# Engineering a nanobody against a Vibrio cholerae transferase

The target is the probable apo-citrate lyase phosphoribosyl-dephospho-CoA transferase of Vibrio cholerae serotype O1.

Target sequence: MSHHPDLSVSLDQLLLRKEVRVRQQGEWLKRHSLPLVSFTVNMPGAVKLNAASQTVMDAGMRAIQELCQKTGWRQVACQLLVEKTGPEAFVVIQAPSASMLKKAMMKIEREHPLGRLMDLDVIDVDGHIISRQGAQLPRRRCLLCERDAVICARSRRHSVEALLAKIEEMTHDYSCCA

Starting nanobody, numbered sequentially along the chain: EVQLLESGGGEVQPGGSLRLSCAASGFTFSFSVMSWYRQAPGKQREWVSHIFPFGITYYAESVKGRFTISRDNAKNTLYLQMSSLRAEDTAVYYCARPSPIRLTRVDVWGQGTLVTVKP

Backbone model:
Amino acid sequence: MSHHPDLSVSLDQLLLRKEVRVRQQGEWLKRHSLPLVSFTVNMPGAVKLNAASQTVMDAGMRAIQELCQKTGWRQVACQLLVEKTGPEAFVVIQAPSASMLKKAMMKIEREHPLGRLMDLDVIDVDGHIISRQGAQLPRRRCLLCERDAVICARSRRHSVEALLAKIEEMTHDYSCCA
Amino acid sequence: EVQLLESGGGEVQPGGSLRLSCAASGFTFSFSVMSWYRQAPGKQREWVSHIFPFGITYYAESVKGRFTISRDNAKNTLYLQMSSLRAEDTAVYYCARPSPIRLTRVDVWGQGTLVTVKP
């Protein structure tokens, strides 16, 4: 009897991964003394590691590489981490400032076909996360209808299955056209 | 047109080795999870192994330690290295592409290649 692996993750596993990620961010900042991009993938549901999430990671890493080529900013170091909690990456970029790097990352999130699934955090050399609007509560748009994601979830407008079907469509369309 | 074309099946003695190949076309191979399945005579098709785009692998308990899945993204080719073969490994082996979201759902099947382990 063959059993497929159980790739579902718990909230506790996600919280532990987040704690480890914060420690790793500090280690990278200490080592390189340059702004850090901490890249994670927004994936609904309990399964974070699938072909779609890896497509989003690959797409984002290529977009960062293209940005560096276009700007002349040097990618000093990077690490790709692939765990049950989902793919993640750290990228050290010699940009003119952390603020200019964050502006470029937000442009990727806004304009890339898969950008709404990318979480491209920029952390300055002092360890502060560069925020677009300060420490306000996150305002995420629903993937399907452009409403506020919290309000949309409370109204139960879309199931996890519908969100996953949209993500499958987005990554399929990207893969065909990339 | 999406296609998966297996090769490398044949007859082998117990304890022997075979390497299966699967040529993929019509889709972006490097973004896909790829899988091997097998179907012994009179039995249901069963999962053997997965390999993810970034190289993470999973195996059924019955083949762990004996089979190795690998991929060559430059050649759009999936491999299964089988060693320490046993009579119960006799089956038609299928290359498969699972759904990008649901690992247990297969979107594309190959035609299959027969592996026979002679008694």

Nothing here comes from an assay; every structure and every effect on binding is a model's prediction.

## The CDR2 surface

The first design changes two binder residues, F52Q+F54T. Its predicted interface is far worse than that of the parent sequence, meaning the best design so far. In the parent, binder F52 lies against target L7, L49, N50 and Q54. Binder F54 covers target Q54, M57, L80 and V82 and makes a backbone hydrogen bond to that same Q54. With both rings replaced by polar groups, the binder cannot be placed reliably. Lost hydrophobic packing is a plausible cause, though this design cannot separate the two changes. Neither is kept.

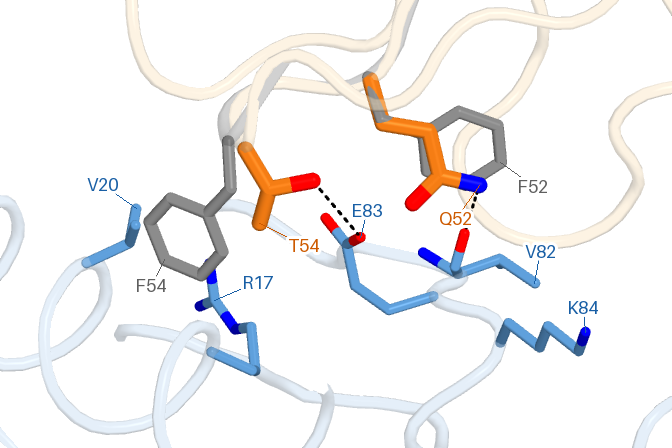
F52Q+F54T, with the old binder laid onto the new pose, showing old side chains in gray, new ones in orange and target R17, V20, V82, E83 and K84 in blue. These views use one predicted model apiece and draw its polar contacts as dashes; only those that persist from model to model count as bonds in the text.

Consider F52Q alone. Relative to the parent sequence, predicted affinity is sharply lowered. Again no dependable binding mode emerges, so this change is damaging by itself. A flexible amide probably cannot replace a flat, nonpolar ring beside target L7 and L49. The binder keeps F52.

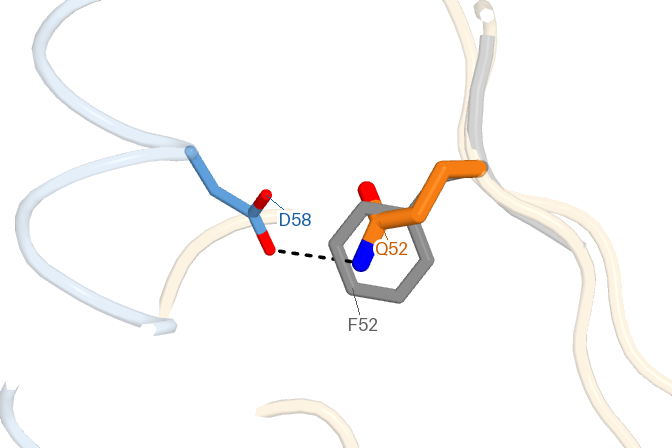
F52Q, with the old binder laid onto the new pose and target D58 drawn.

A conservative change, F54Y in the binder, is predicted to weaken binding greatly. Tyrosine adds only a hydroxyl, which may be costly to bury among target M57, L80 and V82. The new pose is too uncertain to confirm this explanation, and phenylalanine stays.

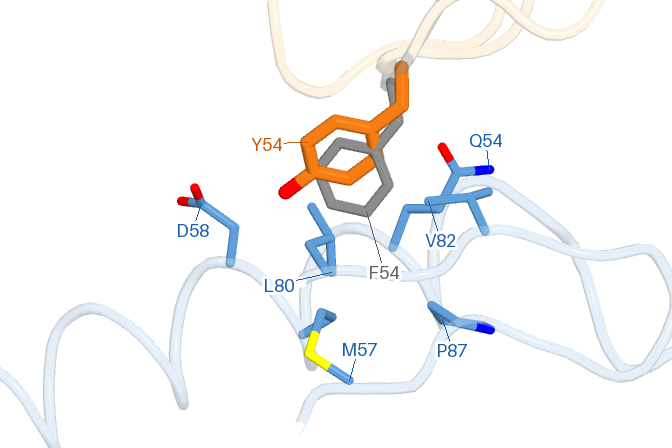
F54Y with target Q54, M57, D58, L80, V82 and P87.

The modelled interface for I56D is better than that of the parent sequence. Isoleucine rests on target V82, whereas aspartate only grazes target L49 and V82, and binder P53 gains contact with target A51. These contacts do not readily explain the gain, although a charged group may suit a partly exposed position. I56D is carried forward.

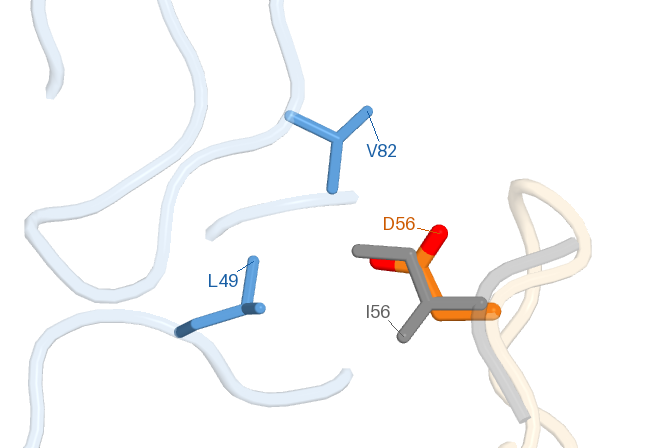
I56D with target L49 and V82.

Consider P53L. Relative to the parent sequence, computed affinity is raised. Proline touches target A51 and Q54. Leucine retains both, reaches target T55 and adds a backbone hydrogen bond to target Q54. Elsewhere, binder Y37 gains a hydrogen bond to target H4, and binder D56 settles against target V82. Leucine offers a longer side chain and the backbone NH that proline lacks, either of which could improve the fit to this target helix. P53L joins the parent.

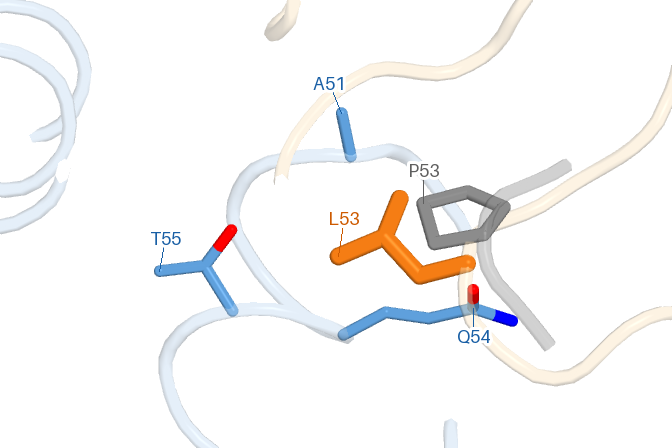
P53L with target A51, Q54 and T55.

A change to a smaller residue, H50T in the binder, is predicted to weaken binding. Histidine lies against target H4 and P5, while threonine makes no lasting contact. Binder F52 also loses target L7 and L49, and binder D56 loses a hydrogen bond it makes to target Q54 in the parent. New contacts from binder S99 to target E168 and binder L103 to target H4 do not compensate. Histidine may help position its neighbours as well as touch the target, and it is retained.

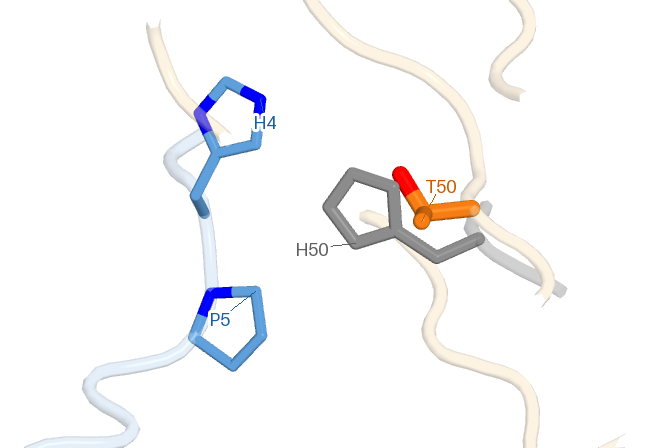
H50T with target H4 and P5.

## CDR3 and CDR1 at the target's C-terminal region

The predicted interface for P100M is about equal to that of the parent sequence. Both residues form main-chain hydrogen bonds with the backbone of target A51 and A52. Methionine trades contact with target E168 for packing against target A51, A52, T171 and H172. Binder R102 gains a salt bridge to target E168, and binder R45 and E46 bond to target S2, but binder Y37 and H50 lose target H4 and P5, respectively. Gains and losses appear to cancel, and the parent is unchanged.

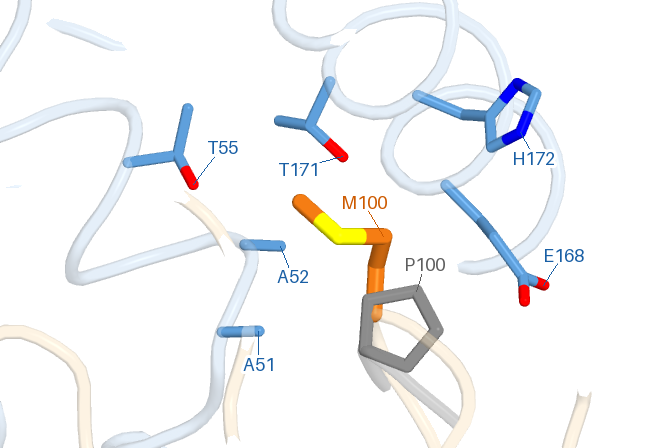
P100M with target A51, A52, T55, E168, T171 and H172.

Consider T28L, in CDR1. Relative to the parent sequence, expected affinity is greatly lowered. Threonine hydrogen-bonds to the backbone of target S175. Leucine touches target S175 and A178 but has no hydroxyl to make that bond. Binder F31 also loses target T55 and S175, and the bond from binder D56 to target Q54 disappears, although binder P100 gains some packing. The threonine probably anchors CDR1 in a way that nonpolar bulk cannot, and it stays.

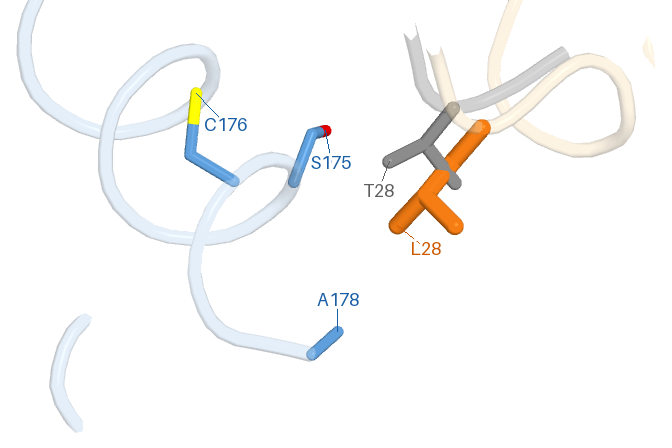
T28L with target S175, C176 and A178.

A paired CDR3 change, P100A+I101V in the binder, is predicted to strengthen binding. Alanine preserves the main-chain bonds to target A51 and A52 and replaces packing against target E168 with a backbone hydrogen bond. Valine still touches target L164 and E168 and adds a backbone hydrogen bond to target N50. Binder S99 also bonds to target E168, while binder H50 loses target P5 and binder D56 loses its bond to target Q54. A trimmer, less constrained loop may form hydrogen bonds more easily, but neither change can be credited alone. Both are carried forward.

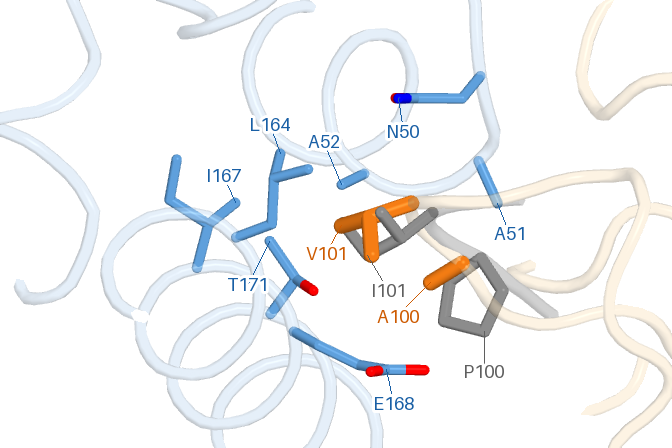
P100A+I101V with target N50, A51, A52, L164, I167, E168 and T171.

The computed interface for A100W is worse than that of the parent sequence. Tryptophan keeps the main-chain bonds to target A51 and A52, spreads over them and target E168, T171, H172 and S175, and hydrogen-bonds to T171. However, binder F52 loses target N50, and hydrogen bonds vanish from binder F54 to target Q54 and from binder S99 to target E168. The large ring may win its contacts by displacing other parts of the binder. Alanine is retained.

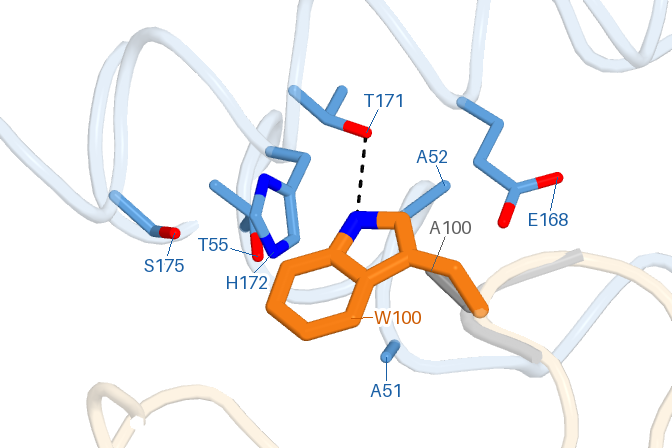
A100W with target A51, A52, T55, E168, T171, H172 and S175.

Consider F31G, in CDR1. Relative to the parent sequence, predicted affinity is probably lowered. Phenylalanine bridges two target helices, touching T55 on one and Y174 and S175 on the other. Glycine only brushes target A51 and T55, and contacts elsewhere are both gained and lost. Removing the ring presumably leaves the space between the helices unfilled, and the change is dropped.

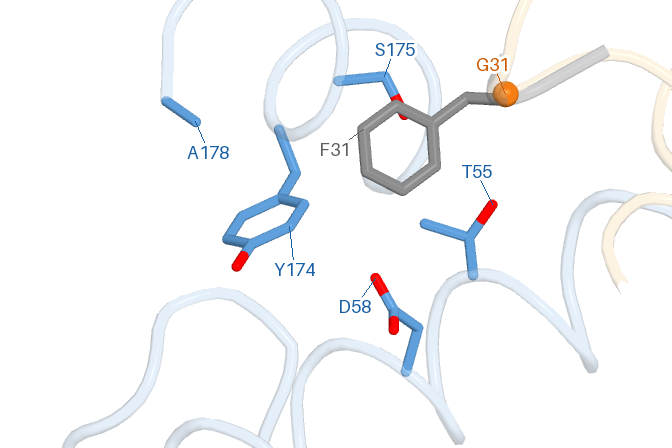
F31G with target T55, D58, Y174, S175 and A178.

## CDR3 around target N50

A slight enlargement, V101L in the binder, probably weakens predicted binding. Like valine, leucine touches target L164 and E168 and makes a backbone hydrogen bond to target N50, so local contacts do not explain the result. Binder H50 and L53 gain some packing, but binder R102 loses its salt bridge to target E161, and binder S99 and F54 lose hydrogen bonds. The longer side chain may shift the loop. Valine stays.

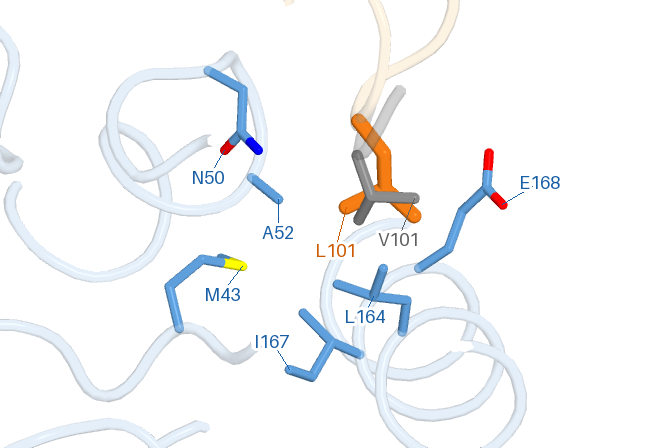
V101L with target M43, N50, A52, L164, I167 and E168.

The modelled interface for L103P is better than that of the parent sequence. Leucine touches only target L7, whereas proline also meets target V47 and N50. Binder H50 regains target P5, binder L53 regains target T55, and binder D56 bonds to target Q54 again, although binder F54 loses its backbone bond to that residue. Proline may hold CDR3 in a shape that fits these target loops. L103P enters the parent.

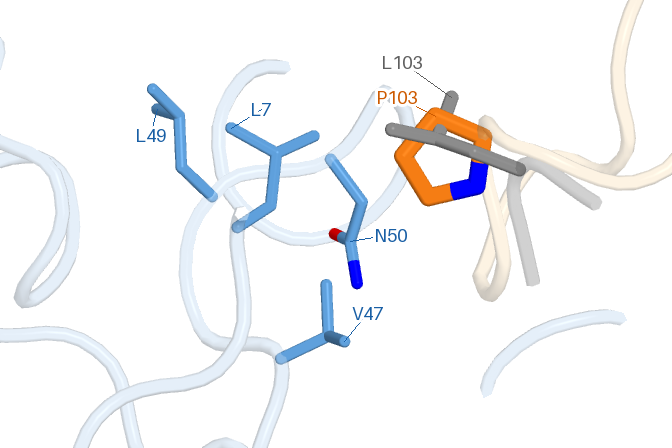
L103P with target L7, V47, L49 and N50.

Consider V101I, which restores the starting residue. Relative to the parent sequence, predicted affinity is sharply lowered. Valine contacts target N50, L164 and E168, but with isoleucine no trustworthy pose is found, leaving no contacts to explain the loss. Isoleucine is tolerated alongside binder P100 and L103, so the loop containing A100 and P103 may have less room for it. The change is not kept.

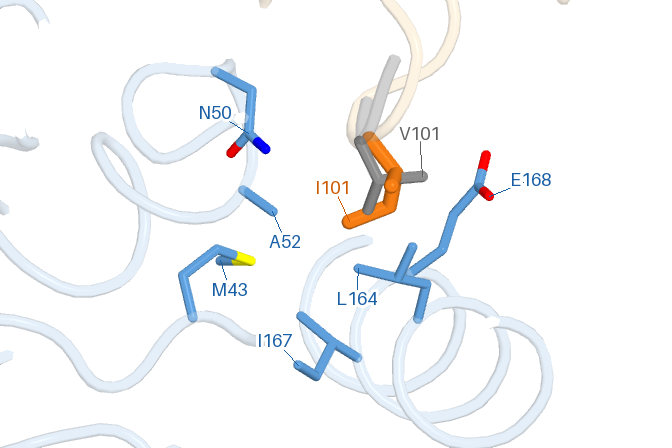
V101I with target M43, N50, A52, L164, I167 and E168.

## The whole interface

The best design carries I56D+P53L+P100A+I101V+L103P. It is predicted to bind far better than the starting nanobody, and its interface is modelled with confidence.

Final sequence: EVQLLESGGGEVQPGGSLRLSCAASGFTFSFSVMSWYRQAPGKQREWVSHIFLFGDTYYAESVKGRFTISRDNAKNTLYLQMSSLRAEDTAVYYCARPSAVRPTRVDVWGQGTLVTVKP

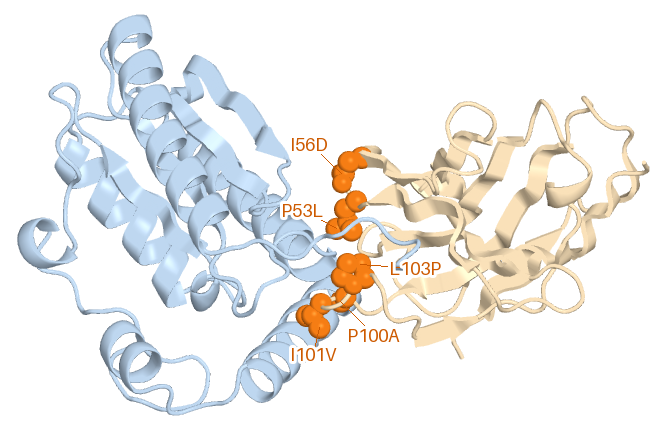
The whole final complex, with the target in pale blue, the binder in pale orange and side chains that differ from the start as orange spheres.

In CDR2, the predictions favor a hydrophobic core: binder F52 beside target L49, binder F54 over target M57, L80 and V82, and binder L53 along the helix bearing target A51 and T55. Around that core, they prefer aspartate to isoleucine at binder position 56 and histidine to threonine at 50. In CDR1, they favor the hydroxyl of binder T28 at the backbone of target S175 and, less certainly, the ring of binder F31 between two target helices.

In CDR3, the predictions favor compact residues. Binder A100 and V101, introduced together, make backbone hydrogen bonds to target N50, A51 and A52, while binder P103 fits against target L7, V47 and N50. Binder R102 pairs with target E161, though no design tests that residue directly.

The changes to avoid, by these predictions, are polar replacements for binder F52 or F54, leucine at binder position 28, tryptophan at 100 and, in the remodelled loop, isoleucine or probably leucine at 101. Extra contacts at one position appear to help only when the rest of the interface stays largely in place.